# Substitutions in a minibinder against a BrnT family toxin

A tryptophan sits in a loop of the target, a BrnT family toxin from Aphanothecaceae, amid a site that mixes hydrophobic and acidic side chains. Facing it is a helical minibinder of 87 residues.

Target sequence, possibly a single domain: MQIGYDPQKNQKNIVERGLPFDNVIFLNWEQALIRIDDRKDYGEVRYNAFAIGEDGKAYSVTFTIRGDVVWIISFRRARDKERRLYEQRS

Starting binder: MSEEEIKKLVKKIKEHNMVIDIFSKAIESAGDEPEEIKKEFKKQQKYHVRKLKKLLKKNGLSIKDWEKLVKEGIISKNVFNLLKEEE

Structure prediction before any mutation:
């Protein structure tokens, strides 16, 4: 398995947002904006990603890398501010 | 190959594509990270490219089929280029 996550967090995200964590595979990762979250020492490197999905909508993903697995921490719709910052990149 | 088997294969290909593109972007964004972390990202990218290439070959998919996968949006141009670099 190339994608991992806490099953309870995934189920909560399905119930609260309608977004199974497995659906991150449908994001345009080639054009994603990824940054390292260095706001504190989490004991691991964390990433925040902004990506457009196949539906044309913007999403925000927080993940880490554990061995050969991408571990999804959160997955939600991006806020309008986040989309505007993405669109201003060069 | 059944319709269900094709759907499962496409899902596996998309999962590998996602992971390869994530490590590609992690390498691009690595800036001030320690060299050990940068090396690990490159190692993981290469590993997942090899895994995807094995999956494609196991299912009889050649370079002409990879071009079709790009056209259909199943793999990215970045992943296609990386598959060609490995052989």
């Amino acid at each position: 398995m190339q994608i991992g996550y806490d099953p309870q967090k995934n189920q909560k995200n399905i119930v609260e947002r309608g977004l199974p964590f497995d659906n991150v595979i449908f994001l345009n990762w080639e054009q994603a904006l990824i940054r390292i979250d260095d706001r504190k020492d989490y004991g691991e490197v964390r990433y925040n990603a902004f990506a457009i999905g196949e539906d044309g909508k913007a999403y925000s993903v927080t993940f880490t890398i554990r061995g050969d697995v991408v571990w999804i921490i959160s997955f939600r719709r991006a806020r309008d501010k986040e989309r505007r910052l993405y669109e201003q990149r060069s | 190959m059944s319709e269900e088997e094709i759907k499962k294969l496409v899902k596996k290909i998309k999962e590998h594509n996602m992971v390869i593109d994530i490590f590609s972007k992690a390498i691009e964004s690595a800036g001030d990270e320690p060299e050990e972390i940068k090396k690990e990202f490159k190692k993981q990218q290469k590993y997942h490219v090899r895994k995807l290439k094995k999956l494609l070959k196991k299912n009889g998919l050649s370079i002409k089929d990879w071009e079709k996968l790009v056209k259909e949006g199943i793999i990215s141009k970045n992943v296609f280029n990386l598959l060609k670099e490995e052989e």

All structures and effects here are computed, not measured by experiment. Each round makes substitutions in the incumbent, the best binder so far, and compares the result with it.

## Round 1: I22E

Q: Binder Ile22, in the first helix, rests against target Trp29, Phe63 and Val70. Is I22E worth making?

A: Probably not; binding is predicted to fall sharply. No reliable complex emerges, likely because a carboxylate gives up water among these hydrophobic residues and gains no partner.

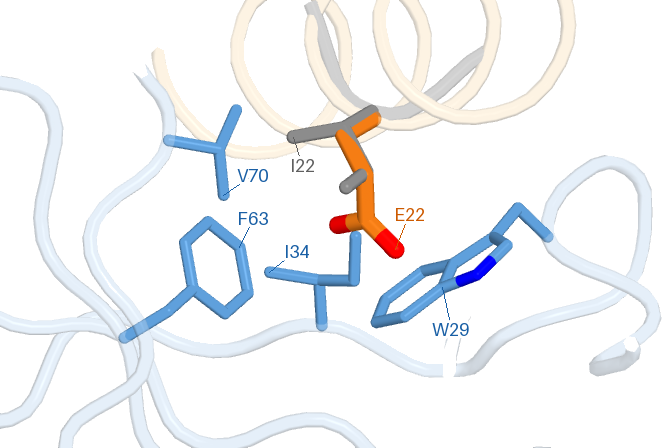
I22E, laid onto the earlier pose near target Trp29, Phe63 and Val70, with the old side chain gray, the new one orange and target residues blue. Only one of the repeated predictions is pictured each time, with dashes for its possible hydrogen bonds; the discussion ignores those that don't recur across predictions.

## Round 2: E15M

Q: Glu15, in the binder's first helix, grazes target Gln2, Ile3 and Ile25. Does the E15M variant hold on as well as before?

A: No, it is predicted to hold on less well. Methionine reaches target Met1, Gln2 and Ile3, but neighboring contacts shuffle, and binder Ile22 loses target Val70. That disturbance may outweigh the added packing.

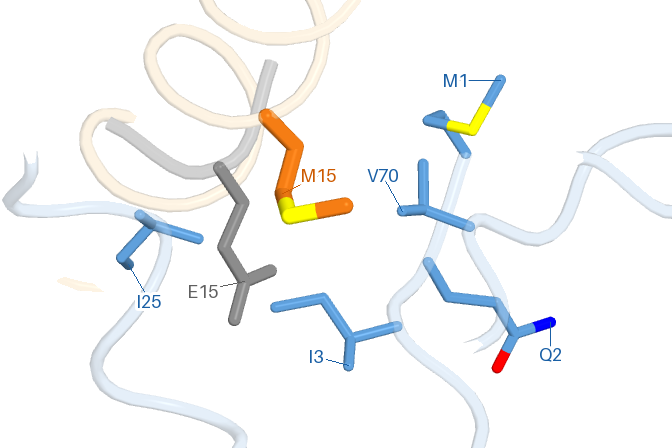
E15M beside target Met1, Gln2 and Ile3.

## Round 3: D21Y

Q: Asp21, also in the first helix, lies against target Trp29 and Glu30. Does D21Y make the binder stickier?

A: No, less sticky by prediction, and its placement becomes uncertain. The ring may be too bulky beside this target loop.

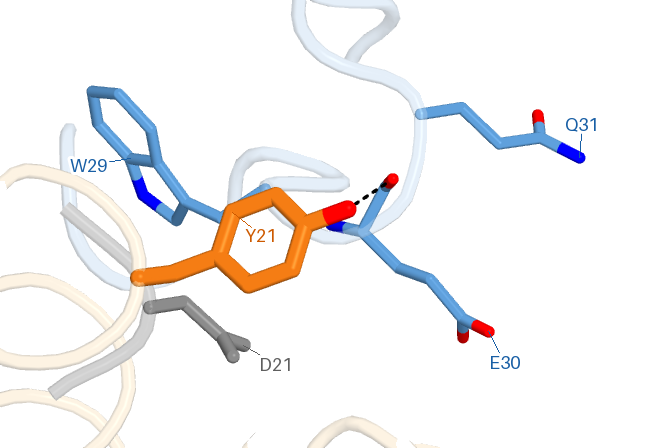
D21Y near target Trp29, Glu30 and Gln31.

## Round 4: M18H+F41L

Q: Binder Met18 nestles among target Ile3, Val24, Ile25 and Trp29, while Phe41, in the second helix, meets target Tyr47. Is M18H+F41L worthwhile?

A: Probably not; a large loss of binding is predicted, with no dependable docking. Polar, rigid histidine seems a poor fit for methionine's greasy niche, though F41L may contribute.

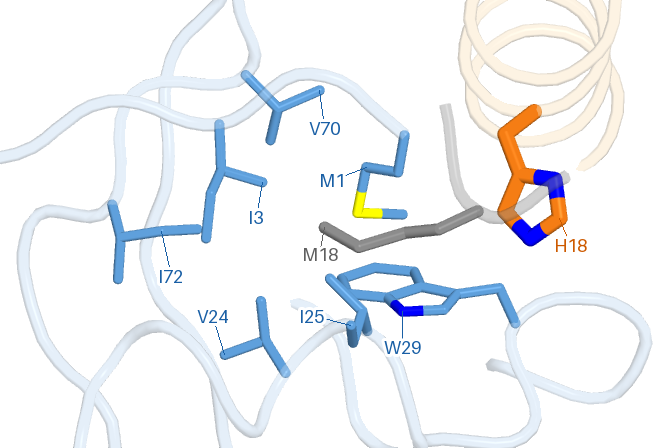
M18H among target Ile3, Val24, Ile25 and Trp29.

## Round 5: E15A+I22V

Q: Binder Glu15 skims target Gln2, Ile3 and Ile25, and Ile22 contacts target Trp29, Phe63 and Val70. Does E15A+I22V keep its grip?

A: Yes, it is expected to hold just as well, but the incumbent stays. Alanine makes only glancing contact. Valine loses target Val70 yet keeps both aromatic partners, suggesting that a slightly smaller hydrophobe suffices.

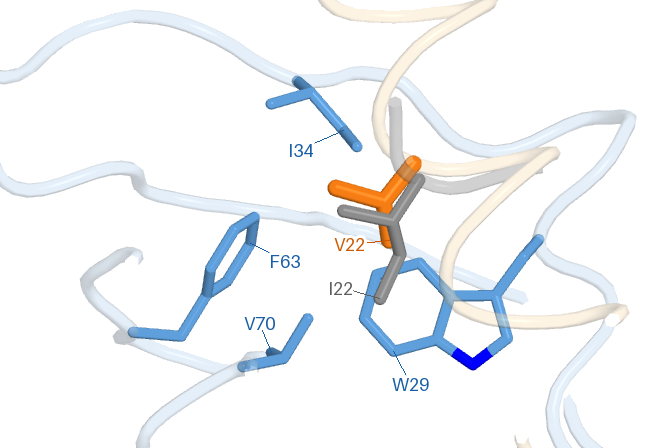
I22V facing target Trp29, Phe63 and Val70.

## Round 6: S29M

Q: Ser29, late in the binder's first helix, hydrogen-bonds to the backbone of target Ile34. Does S29M add stickiness?

A: Yes, the binder is predicted to be stickier, and this becomes the incumbent. Methionine covers target Ile34 and Tyr47, and binder Lys25 gains a hydrogen bond to the target's Ala32 backbone. Burying hydrophobic strand surface probably repays the lost serine bond and the contacts that binder Glu33 and Phe41 give up.

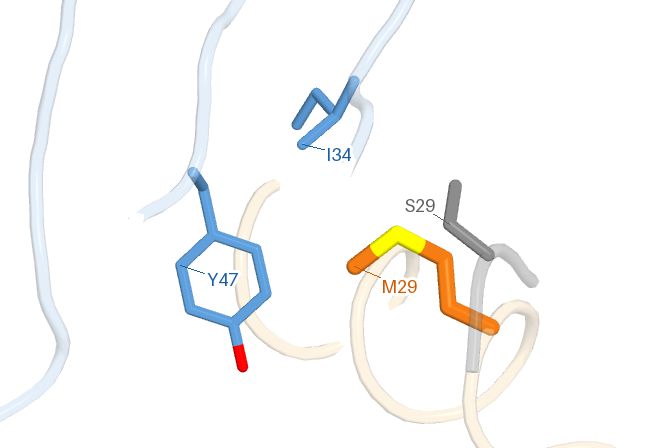
S29M with target Ile34 and Tyr47.

## Round 7: K14Y+Q44K

Q: Binder Lys14 lies along target Ile25 and Phe26 and forms a salt bridge with Glu54. Gln44, in the second helix, touches target Asp68. Is K14Y+Q44K worth it?

A: Probably, yes. A gain in binding is predicted, and both are carried forward. Tyrosine keeps the hydrophobic partners and hydrogen-bonds to target Glu54. Lys44 adds a salt bridge to target Asp68 and a hydrogen bond to the Gly67 backbone. Either substitution could explain the gain.

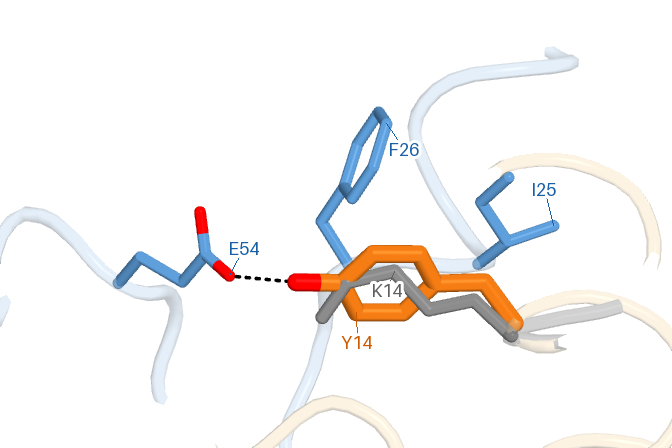
K14Y beside target Ile25, Phe26 and Glu54.

## Round 8: K11R+H48T+S76H

Q: Binder Lys11 pairs with target Asp22, His48 hydrogen-bonds to target Gln2 and touches Asp68, and loop residue Ser76 meets target Glu30. Does K11R+H48T+S76H hold on as well?

A: No, its predicted hold is much weaker. Arg11 keeps the salt bridge and His76 still meets target Glu30, but Thr48 only brushes target Met1. Losing His48's contacts is a plausible cause, though not an isolated one.

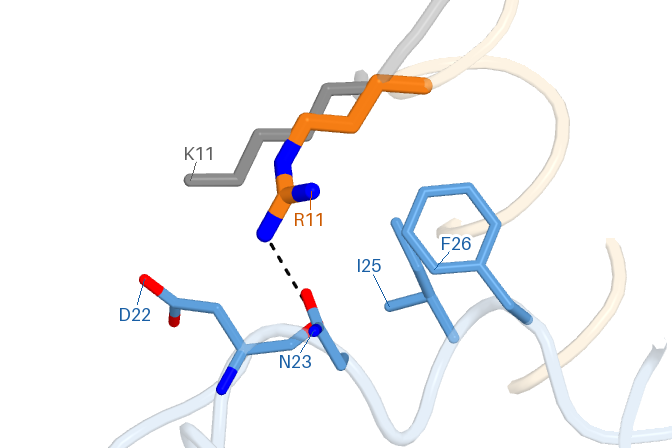
K11R near target Asp22 and Ile25.

## Round 9: V19N+I22Y

Q: Binder Val19 lightly touches target Gln2 and Val70, and Ile22 sits against target Trp29, Phe63 and Val70. Is V19N+I22Y stickier?

A: No, far less sticky in the prediction, which finds no convincing complex. Tyrosine may overfill the space, and asparagine brings polarity to a hydrophobic edge.

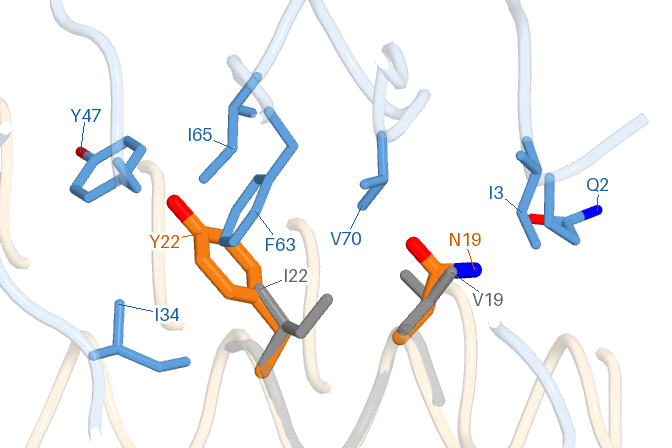
V19N+I22Y, laid onto the earlier pose near target Gln2, Phe63, Ile65 and Val70.

## Round 10: I22N+K44E

Q: Binder Ile22 fills the patch at target Trp29, Phe63 and Val70, while Lys44 engages target Gly67 and Asp68. Is I22N+K44E worth trying?

A: Probably not; predicted binding drops steeply, and the docking is unreliable. Either could be responsible: asparagine puts an amide among hydrophobes, and glutamate would repel target Asp68.

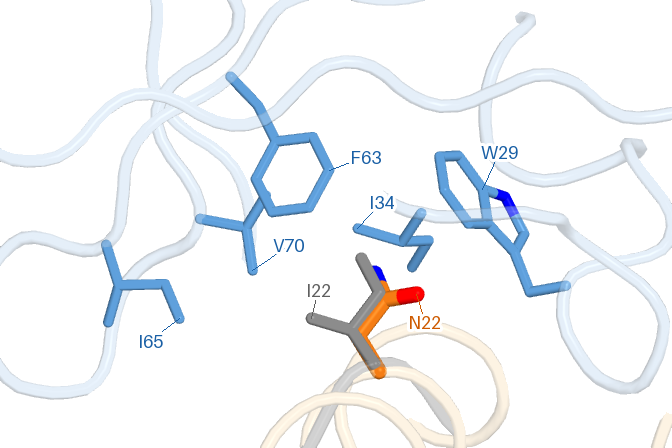
I22N, laid onto the earlier pose near target Trp29, Phe63 and Val70.

## Round 11: S2T+E15Q+A26L

Q: Binder Glu15 touches target Gln2 and Ile25. Neither Ser2, at the binder's tip, nor Ala26, in its first helix, makes lasting contact. Does S2T+E15Q+A26L hold on as well?

A: Yes, and even better by prediction, so all three join the incumbent. Thr2 stays clear and Gln15 keeps the same partners. Leu26 reaches target Tyr47 and Ile65, and binder Met29 adds target Ile36. Filling that hydrophobic gap is the likeliest reason, though A26L is not tested alone.

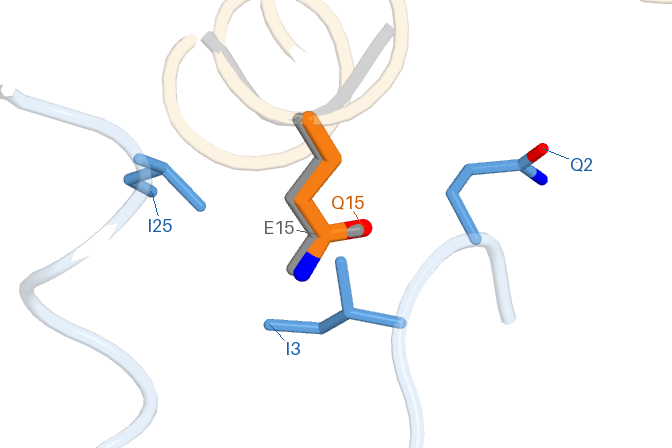
E15Q beside target Gln2, Ile3 and Ile25.

## Round 12: Q45R

Q: Gln45, in the binder's second helix, has no persistent target partner. Does Q45R make it stickier?

A: No, predicted stickiness is about equal, so the incumbent remains. Arginine finds no partner either, which probably leaves its charge little to do.

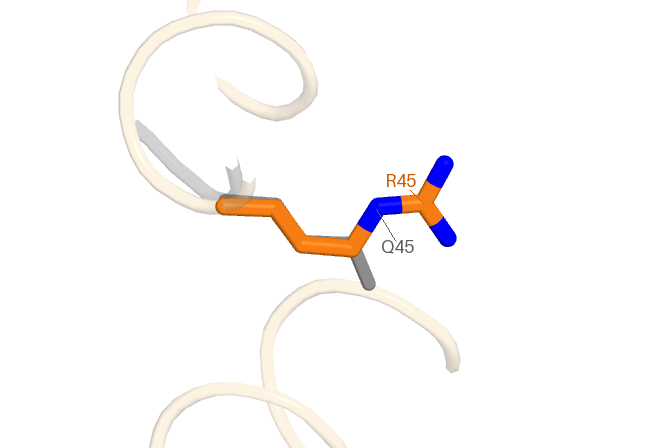
Q45R, with no target residue close enough to draw.

## Round 13: V19I+F23Y

Q: Binder Val19 contacts target Gln2 and Val70, and Phe23 leans on target Ile65. Is V19I+F23Y worth it?

A: Not for binding; no change is expected, and neither is kept. Ile19 retains target Val70 and Tyr23 retains target Ile65, although binder Lys44 and His48 lose backbone hydrogen bonds. Similar side chains seem to do similar jobs here.

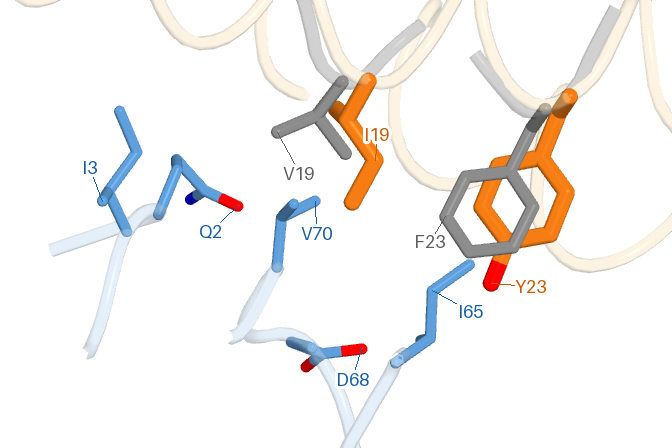
V19I+F23Y near target Gln2, Ile65 and Val70.

## Round 14: Y14V+D21Q+F41W

Q: Binder Tyr14 covers target Ile25 and Phe26, Asp21 meets target Trp29 and Glu30, and Phe41 grazes target Tyr47. Does Y14V+D21Q+F41W keep its hold?

A: No, it is predicted to hold far less well. Val14 loses target Phe26, and Trp41 touches target Ile65 instead of Tyr47. Gln21, Ser76 and Asn78 all let go of target Glu30. Thinner coverage in several places may explain the drop.

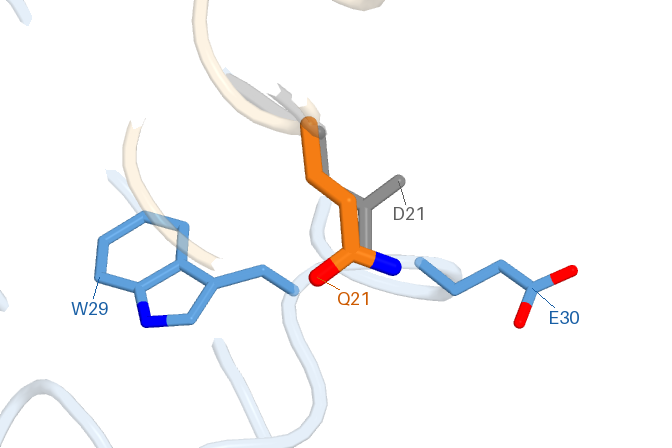
D21Q beside target Trp29 and Glu30.

## Round 15: V19I+G31E

Q: Binder Val19 rests on target Gln2 and Val70, while Gly31, in a loop, has no steady partner. Is V19I+G31E stickier?

A: No, about equally sticky as modelled, and the incumbent stands. Ile19 now touches target Met1, and Glu31 stays unengaged. A few other contacts shift, suggesting that this edge has some play.

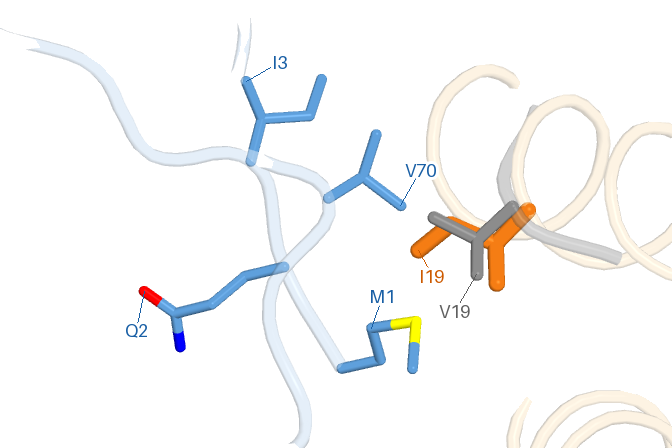
V19I near target Met1, Gln2 and Val70.

## Round 16: D21E

Q: Binder Asp21 sits against target Trp29 and Glu30. Is D21E worth making?

A: Not for binding; the prediction is about level, so aspartate stays. Glutamate keeps both partners but brings like charges close, and the Lys11 salt bridge and Asn78 contacts of the binder disappear. The contacts do not explain why this costs so little.

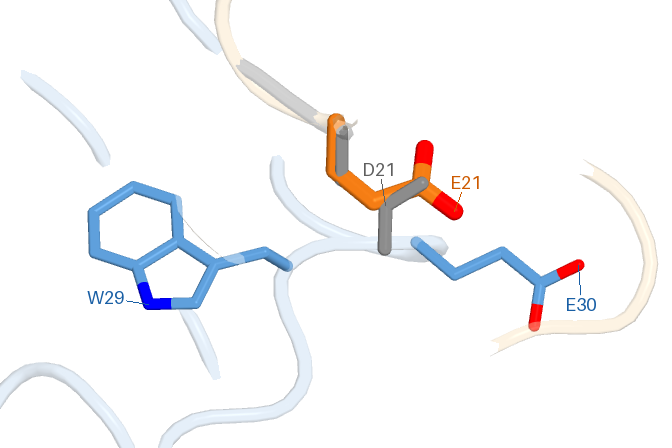
D21E beside target Trp29 and Glu30.

## Round 17: I22E+M29R+K51D

Q: Binder Ile22 contacts target Trp29, Phe63 and Val70, Met29 spans target Arg35, Ile36 and Tyr47, and Lys51 skims target Gln2. Does I22E+M29R+K51D hold on as well?

A: No, the predicted hold is far weaker, with no trustworthy placement. I22E alone had a similar effect, so this says little about the other two.

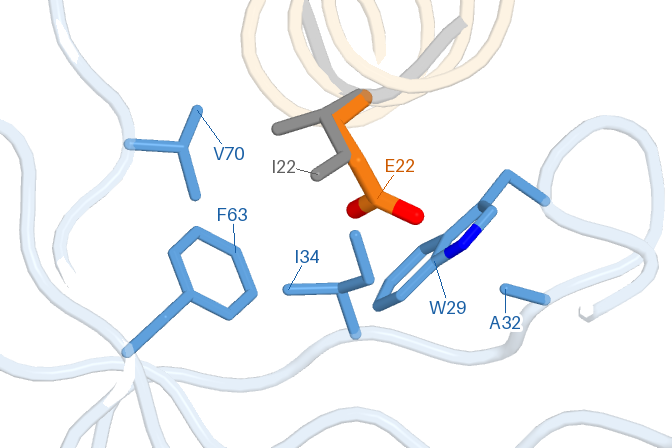
I22E, laid onto the earlier pose near target Trp29, Ile34, Phe63 and Val70.

## Round 18: M18E

Q: Binder Met18 is surrounded by target Ile3, Val24, Ile25 and Trp29. Does M18E make the binder stickier?

A: No, much less sticky by prediction, and no clear complex forms. Burying an unpaired charge in this hydrophobic niche is the probable cost.

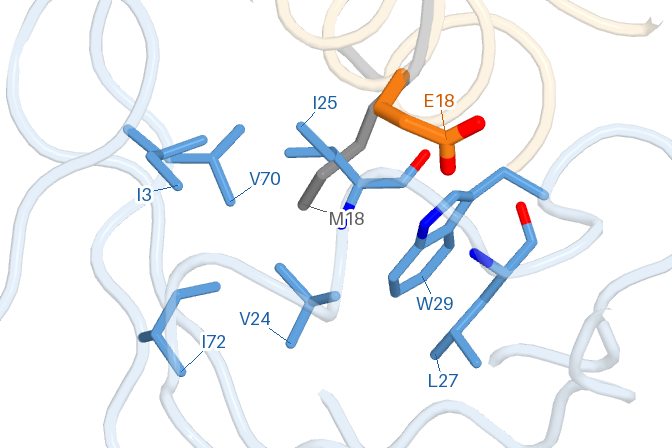
M18E, laid onto the earlier pose among target Ile3, Val24, Ile25 and Trp29.

## The final design

The best design comes from round 11 and carries S2T+K14Y+E15Q+A26L+S29M+Q44K. It is predicted to bind far better than the start, with a confidently modelled interface.

Final binder: MTEEEIKKLVKKIYQHNMVIDIFSKLIEMAGDEPEEIKKEFKKKQKYHVRKLKKLLKKNGLSIKDWEKLVKEGIISKNVFNLLKEEE

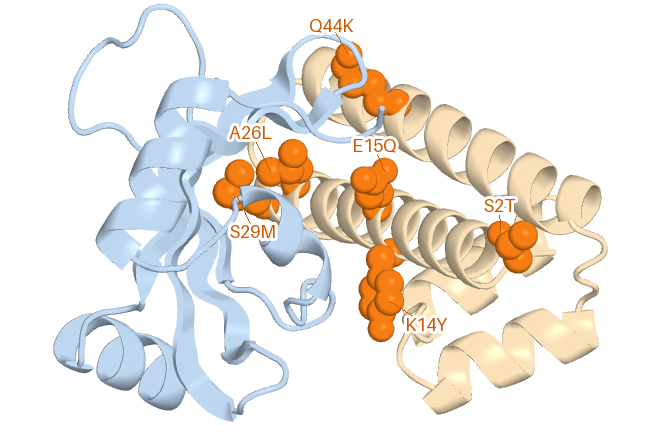
The final complex, with the target pale blue, the binder pale orange and side chains that differ from the start as orange spheres.

## What this target wants

The predictions favor a hydrophobic stripe along the binder's first helix. Met18 and Ile22 anchor it around target Trp29, with valine apparently tolerated at 22. Met29, and probably Leu26, extend it over the target's strands near Tyr47. Positions 19 and 23 accept close relatives of valine and phenylalanine.

At the rim, the favored design places Tyr14 over target Ile25 and Phe26, Lys11 by target Asp22, and Lys44 and His48 by target Asp68, though their separate contributions are unresolved. Either acidic side chain serves at binder position 21.

The predictions argue against charged or polar residues at binder positions 18 and 22, tyrosine at 21 and probably 22, and methionine at 15. Adding charge where the binder does not reach the target brings no predicted gain.